# A nanobody against a metal-sulfur cluster assembly factor

The surface this nanobody covers is mostly loops, with a few helical residues among them. It belongs to a metal-sulfur cluster assembly factor from Anaerolineae. Every structure and every change in binding described here is computed, and none is measured.

Target sequence: MTGLGSYSETKIERGEVEAIREALRGVFDPEIGMSVVDLGLIREIIPTEEGVEIKMILTTPFCPLASLMVSQVQSAAESAVDRPVKVTLGTEPWHPSMMSREWPA

Starting nanobody: QVQLVESGGGLVQAGGSLRLSCAASGSVSSIFLMGWYRQAPGKERELVAAILVASGNRYYADSVKGRFTISRDNAKNTVYLQMNSLKPEDTAVYYCAAMLKGSLRTYWGQGTQVTVSS

Predicted structure:
């Protein structure tokens, strides 16, 4: 592959991350009613050769709705890109400062 | 819409204690997060403590861990900040804050002054 292909792939990967993030703004924590993006639950979005890997966390560990939220994140991300998406739950504890820039203002 | 009313501020000697209260009214069933911020002169407003309403999980700034305790009375929709072992560095205006489900907006109280003399 050429250096031009490498440049194009990097720009496409940035576009994929933004497309996924935008789609994930439509996925909500069912108890809080805020998007997984606004709550800061989406920790990594990593394009790879095989697809896209997403690491997410929850506001409360052992949430009974965890698998529903993971499934919704995966479905929304796969609708935003034409590649397989793998979503994993991380162990990082959630903190209110992880919300988008507005909390705590 | 919520309204937040703080009380309990004042002047206290170093090593002393104060308890702040913040009573919420209005759409209180929609509150998912409540907390306390403080702002000293010439400094940025900083998070002191917060509590998630549903789980009761509590969060503290490193500078206050072990000295301050946040708690909530669900029946009264009131959050408290018990401040022990106070230091002159804790001198600030303390603000109650709340966030409602489905909204990124933070609601603020008017603030209450805490002054710790050496």
């Amino acid at each position: 592959m050429t250096g031009l292909g490498s440049y194009s792939e990097t720009k496409i990967e940035r576009g994929e991350v933004e497309a996924i993030r935008e789609a994930l703004r439509g996925v909500f924590d069912p108890e809080i009613g805020m998007s997984v993006v606004d709550l800061g639950l989406i920790r990594e979005i990593i394009p790879t050769e095989e697809g896209v890997e997403i690491k997410m966390i929850l506001t409360t560990p052992f949430c009974p709705l965890a698998s529903l939220m993971v499934s919704q994140v995966q479905s929304a991300a796969e609708s935003a890109v034409d590649r397989p998406v793998k979503v994993t739950l991380g162990t990082e504890p959630w903190h209110p400062s992880m919300m988008s820039r507005e909390w705590p203002a | 819409q919520v309204q937040l009313v703080e009380s309990g501020g004042g002047l206290v000697q170093a090593g002393g204690s104060l308890r702040l209260s913040c009573a919420a009214s209005g759409s209180v069933s929609s509150i998912f997060l409540m907390g306390w911020y403080r702002q000293a002169p010439g400094k940025e407003r900083e998070l002191v403590a917060a509590i998630l309403v549903a789980s009761g999980n509590r969060y503290y700034a490193d500078s206050v861990k072990g000295r301050f305790t946040i708690s909530r009375d669900n029946a009264k929709n009131t959050v408290y900040l018990q401040m022990n072992s106070l230091k002159p560095e804790d001198t600030a205006v303390y603000y109650c804050a709340a966030m409602l489900k489905g909204s990124l907006r933070t609601y603020w109280g008017q603030g209450t002054q805490v002054t710790v003399s050496s």

Numbering is sequential along each chain and follows no antibody scheme. At the start, the binder's CDR1 and CDR3 loops meet the target around I32 and M34, and its CDR2 meets target W94, H95 and P96. Target W103 lies against both loop and framework residues.

Each step makes replacements in the template, meaning the best design so far, and is judged against it. Replacements always refer to the binder.

## CDR2 and the surface around target H95

Step 1. With Y59F and L104G, is the nanobody a tighter or a looser binder?

Result: Tighter, by prediction, and this variant becomes the template. In CDR2, F59 lies against target W94, H95 and P96 just as the tyrosine does, so the ring seems to serve without its hydroxyl. In CDR3, glycine gives up the leucine's packing against target M34 and D38 and only grazes M34. Removing a greasy side chain from beside an acid may help, but either replacement could account for the gain.

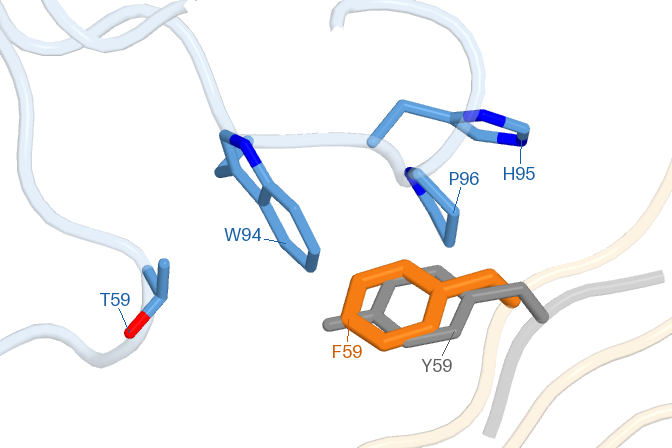
Y59F beside target W94, H95 and P96, with the old side chain gray, the new one orange and target residues blue. In every panel, a dashed line is a polar contact in that particular model; the text goes by what most predictions agree on, which may be fewer bonds.

Step 2. Is there any binding benefit from S55P with F59Y?

Result: None; the pair is a predicted liability. Proline turns a glancing touch between CDR2 and target T60 into real packing, and Y59 keeps the phenylalanine's partners. These contacts do not explain the loss, though proline may constrain the loop unfavorably.

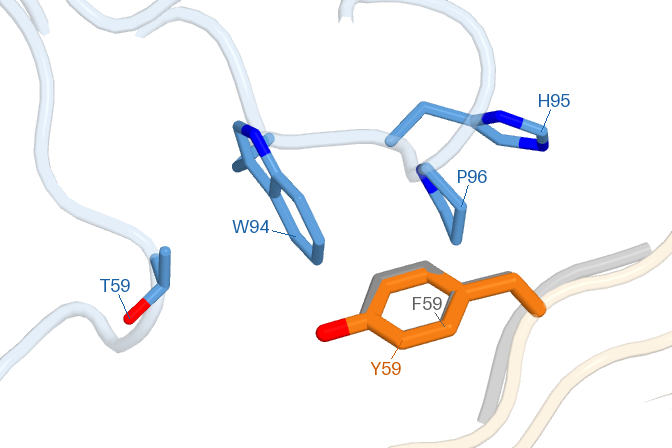
F59Y with target T59, W94, H95 and P96.

Step 3. Does a variant with F32N, F59V, G102D and G104I deserve priority?

Result: No; predicted binding falls sharply, and no reliable complex emerges. In the template, F32 of CDR1 rests on target I32, M34 and L39, a nonpolar patch that should suit asparagine poorly. Valine removes the ring at 59. The other replacements add side chains where CDR3 hydrogen-bonds to the backbone of target I32 and brushes M34. Any of these could contribute.

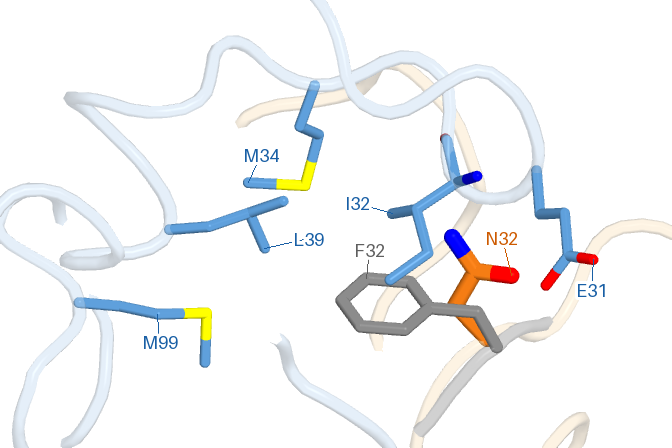
F32N, laid onto the template's pose, with target I32, M34, L39 and M99.

Step 4. Would one expect A54S, F59Y, M99R and K101R to weaken binding?

Result: No, comparable binding is expected, and the template stays. Binder M99 packs against target M34, M99 and W103. Arginine keeps only target M99, but adds a hydrogen bond to the backbone of target S100 and a salt bridge to E102. Binder A97 loses target W103, while binder F32 and L47 pick up target M99 and S97. Contacts at the other replaced positions are unchanged, so the gains may simply offset the losses.

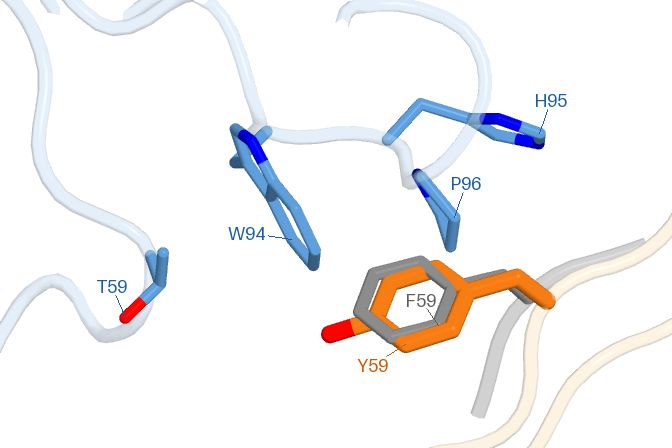
F59Y next to target W94, H95 and P96.

## CDR1 and its neighbors across the interface

Step 5. Do F32W, L33F, K101H and G104E make this a weaker binder?

Result: Yes, weaker in the model, and the pose shifts. W32 trades target M34 for M99. F33 also reaches target M99 but loses the leucine's contact with W103, which binder A97 loses too. H101 gains a hydrogen bond to the backbone of target E31, and the framework makes new contacts. However, E104 sits near target D38, and repulsion between these acids is one plausible cost.

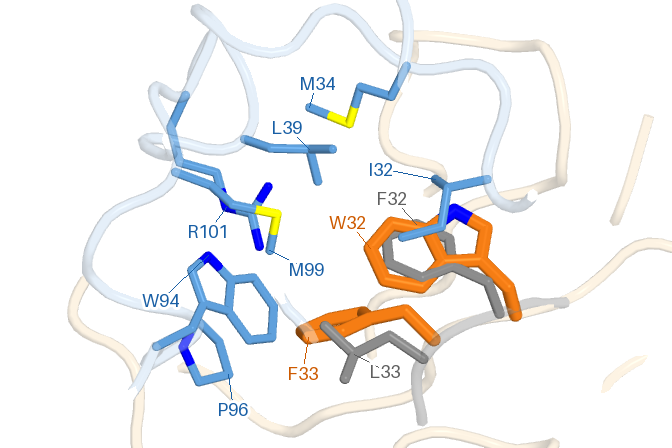
F32W and L33F among target I32, M34, L39, P96 and M99.

Step 6. Do L52I, F59K, A97G and L100R give a tighter or a looser binder?

Result: Far looser, as predicted, with no trustworthy pose. The template's L52 and F59 both lean on target W94, and its A97 on target W103. The variant changes the branching at 52, swaps a ring for a flexible cation and removes a methyl group. It also puts a charge at 100, close to target M34. Poorer packing around the tryptophans is a reasonable guess.

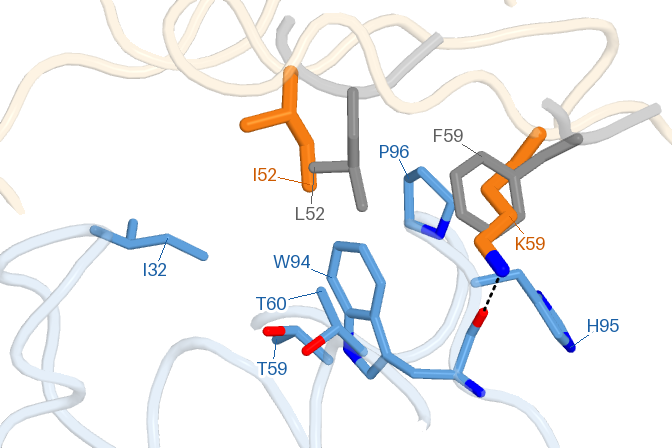
F59K and L52I with target T59, T60, W94, H95 and P96.

Step 7. Is anything gained from L33V, S55N, N57I and M99Y?

Result: No; they are a large predicted liability, and the binder cannot be placed with confidence. Binder L33 and M99 both touch target W103 in the template. Valine may be too short and tyrosine too rigid to take over from them. The CDR2 replacements alter residues that only skim the region of target T60.

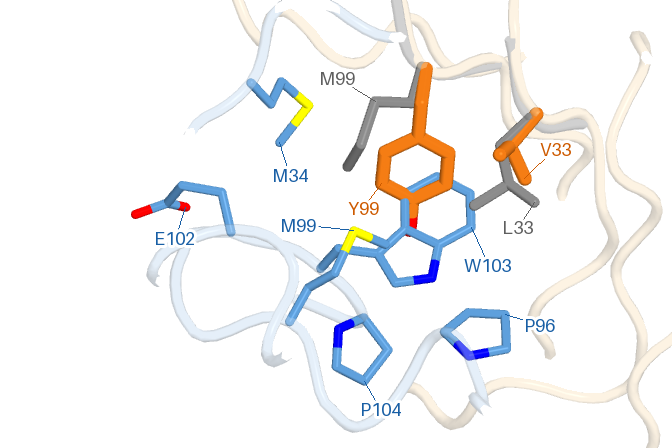
M99Y and L33V, laid onto the template's pose, with target M34, P96, M99 and W103.

Step 8. Should a variant with L33I, F59Y, L100G and T106S be prioritized?

Result: No; computed binding falls. I33 keeps target P96 and W103, Y59 keeps its partners, and position 100 still just brushes target M34. Serine lacks threonine's methyl group, and packing from 106 onto target W103 fades to a light touch. That may contribute, even though binder K101 settles more closely onto target I32.

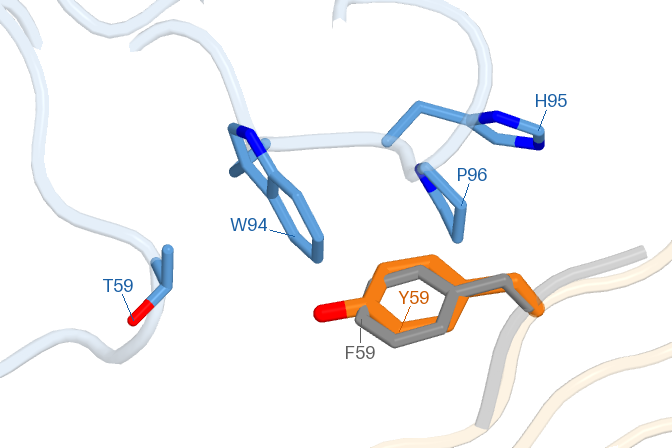
F59Y alongside target W94, H95 and P96.

Step 9. Would one expect poorer binding with L33N and K101Y?

Result: Yes, much weaker binding is predicted, and no dependable pose is found. Asparagine is similar to leucine in size, but its polar amide seems a poor match for target P96 and W103. Tyrosine introduces a ring where the lysine lightly touches target E31 and I32. The two effects cannot be separated.

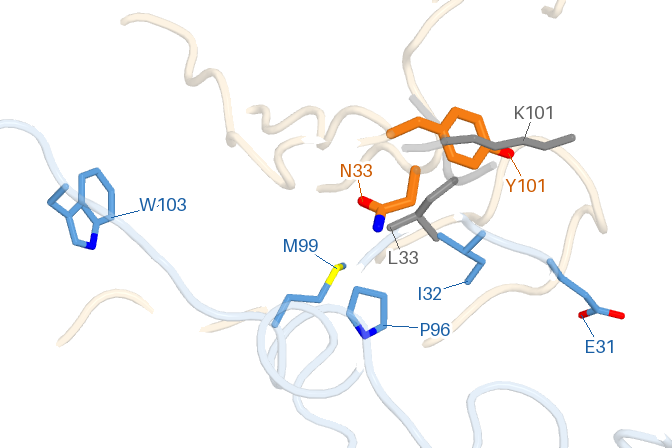
L33N and K101Y with target E31, I32, P96 and W103.

## The loop from target E31 to M34

Step 10. Do F32W, A54R, S55A and G102Y weaken the binder?

Result: No, the model predicts a stronger one, and it becomes the template. W32 keeps target I32, M34 and L39 and extends to W94 and M99, bridging separate stretches of the target. R54 forms a salt bridge to target E31 where alanine has no steady partner. Y102 keeps the backbone hydrogen bond to target I32 and adds packing on G33. A55 still only grazes target T60, and binder L52 loosens from target W94.

The gain belongs to the whole set. Tryptophan also appears in step 5, so its value may depend on its neighbors.

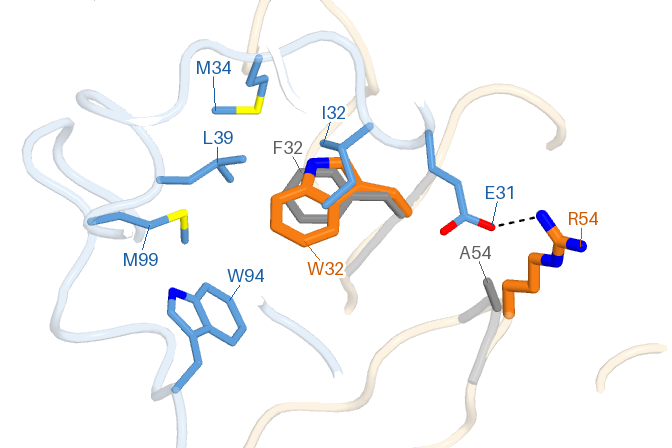
F32W and A54R with target E31, I32, M34, L39, W94 and M99.

Step 11. Is the W32F and F59Y variant tighter or looser than the template?

Result: Looser, according to the model. The smaller ring at 32 holds target I32 and M34 but no longer reaches L39, W94 or M99. Binder L52 returns to target W94, while framework L47 loses target P96 and framework Y60 loses a backbone hydrogen bond to target H95. Since Y59 keeps its contacts, the reduced reach at 32 is the more visible explanation.

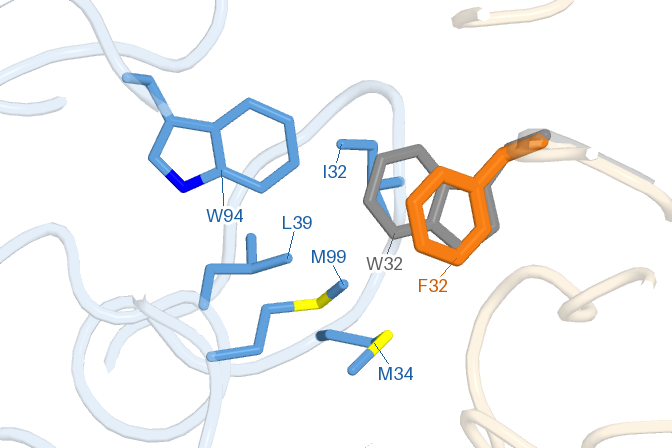
W32F with target I32, M34, L39, W94 and M99.

Step 12. Do A98I and S103G bring any binding benefit?

Result: None; they are a predicted liability. G103 forms a backbone hydrogen bond with target G33, where serine has no steady contact, and binder W108 gains target A105. I98, like alanine, hardly touches target W103. The contacts leave the loss unexplained, a reminder that a new hydrogen bond need not improve a design.

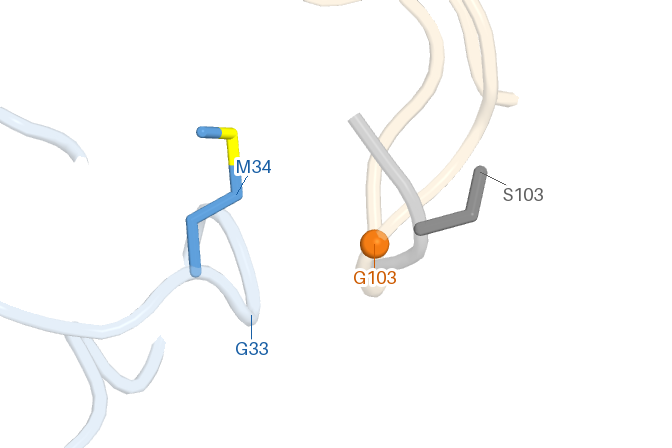
S103G beside target G33 and M34.

## CDR3 and the surface around target W103

Step 13. Is a variant with L33G and T106H worth prioritizing?

Result: No; modelled binding falls steeply. H106 keeps target W103 and adds P104. Glycine, however, has no side chain to take over the leucine's contact with target W103, and binder A97 loses that residue as well. The tryptophan is probably left less well enclosed.

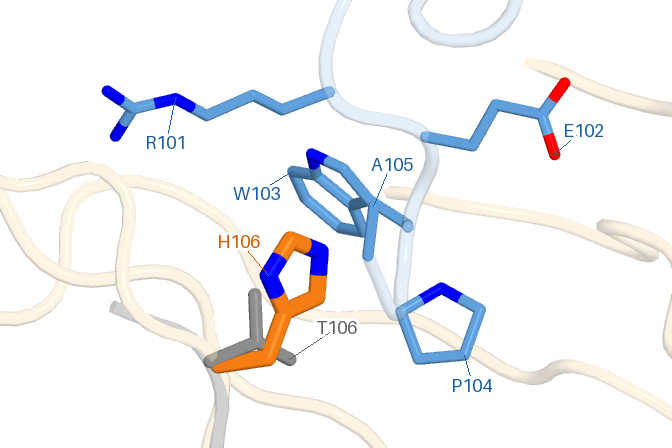
T106H with target E102, W103, P104 and A105.

Step 14. Would A98F and Y102E be expected to bind less well than the template?

Result: Yes, the model predicts weaker binding. F98 finds no steady partner despite its size. E102 preserves the hydrogen bond to target I32, which needs only backbone atoms, but loses the ring's packing on G33. A ring can lie close against a glycine, and a carboxylate is probably a poor substitute. The bond from binder Y60 to target H95 also disappears.

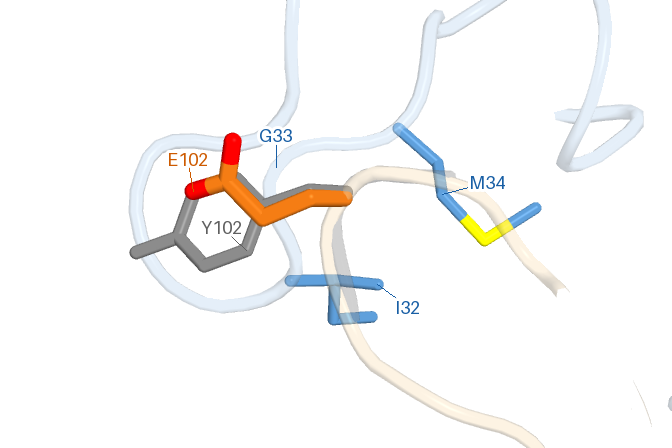
Y102E with target I32, G33 and M34.

Step 15. Do R58A, F59Y, L100G and Y102G make the binder weaker?

Result: Yes, it is predicted to be weaker. Position 58 has no steady target contact with either side chain, and contacts at 59 and 100 are unchanged. G102 keeps the backbone bond to target I32 but leaves G33 uncovered, and binder Y60 loses its bond to target H95. The same losses occur in step 14, which suggests that they matter.

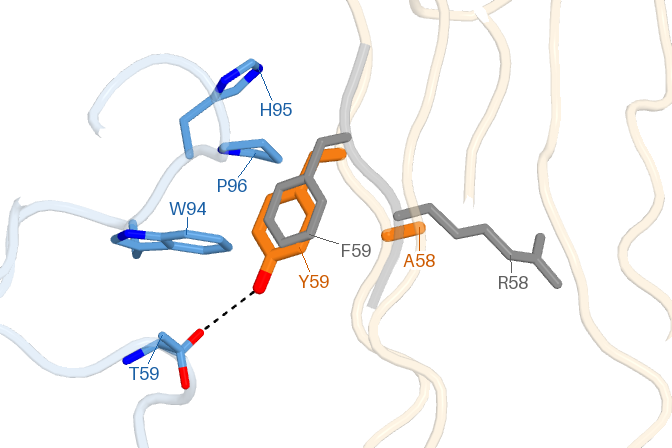
F59Y and R58A with target T59, W94, H95 and P96.

## CDR1 and CDR2 between target E31 and W103

Step 16. Do L33I and L52A make binding tighter or looser?

Result: Much looser in the prediction, with no credible pose. Isoleucine changes the shape facing target W103, and alanine shortens a side chain lying lightly against target T59, T60 and W94. Because I33 retains a pose in step 8, suspicion falls on L52A or the combination. L52 may help support the binder's own loops.

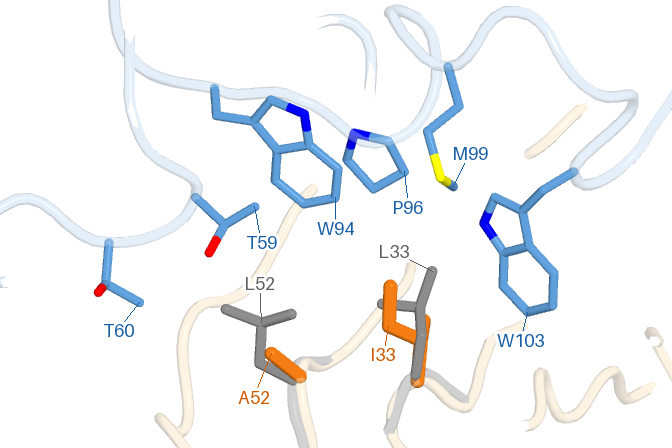
L33I and L52A, laid onto the template's pose, with target T59, T60, W94 and W103.

Step 17. Is there a benefit from W32F, A55S, F59Y and Y102G?

Result: None; the predicted penalty is large. F32 keeps target I32, M34 and L39 but loses W94 and M99, and G102 loses target G33. Contacts at 55 and 59 hold, while binder L52, L47 and Y60 change as in step 11. The drop is greater than in that step, consistent with the ring at 102 making a contribution of its own.

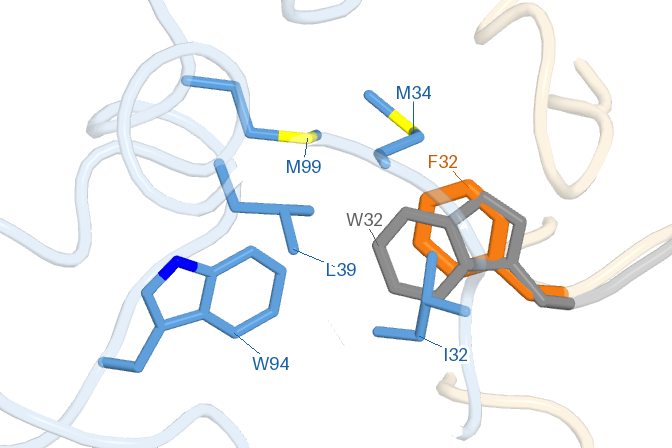
W32F among target I32, M34, L39, W94 and M99.

Step 18. Should W32F, R54G, F59Y and G104L earn a variant priority?

Result: No; predicted binding falls a long way. All the contact changes of step 11 recur, and glycine at 54 also removes the salt bridge to target E31. L104 packs on target M34 without rescuing the design. The greater drop points to the lost salt bridge, the restored leucine or both.

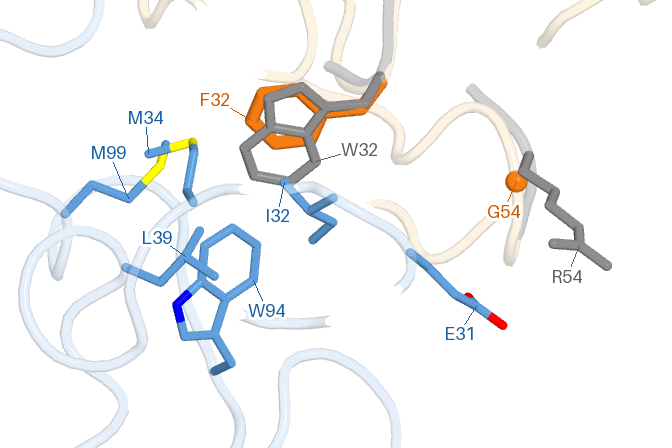
W32F and R54G with target E31, I32, M34, L39, W94 and M99.

## What this target wants from a binder

The best design comes from step 10 and carries F32W, A54R, S55A, Y59F, G102Y and L104G. It is predicted to bind far better than the starting nanobody, and its modelled interface is a confident one.

Its sequence: QVQLVESGGGLVQAGGSLRLSCAASGSVSSIWLMGWYRQAPGKERELVAAILVRAGNRFYADSVKGRFTISRDNAKNTVYLQMNSLKPEDTAVYYCAAMLKYSGRTYWGQGTQVTVSS

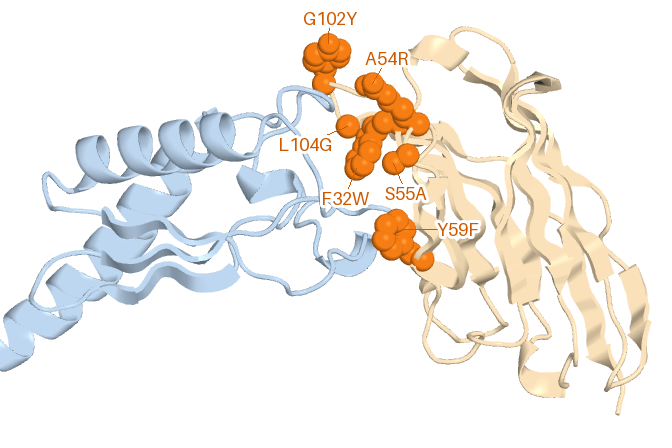
The whole complex, with the target pale blue, the binder pale orange and side chains that differ from the start as orange spheres.

No replacement is tested alone, so these preferences are inferences. The predictions favor a large aromatic at binder position 32, where tryptophan spans target I32, M34, L39, W94 and M99. Nearby, they favor arginine at 54 facing target E31, and tyrosine at 102 covering target G33 while its backbone bonds to I32.

Against target W94, H95 and P96, they favor a ring at binder position 59. Phenylalanine has the better showing, although tyrosine makes the same contacts. Around target W103, they favor keeping binder L33, Y37, A97, M99 and T106, a largely nonpolar enclosure with a hydrogen bond from Y37. Arginine at 99 is tolerated in one combination, whereas every variant that replaces L33 does worse.

The predictions argue against small or polar residues at binder 32 and 33, losing the ring at 59 or 102, and replacing L52. They also disfavor bulk at 98 and an acid at 104 near target D38. Both improved designs keep alanine at 98 and glycine at 104.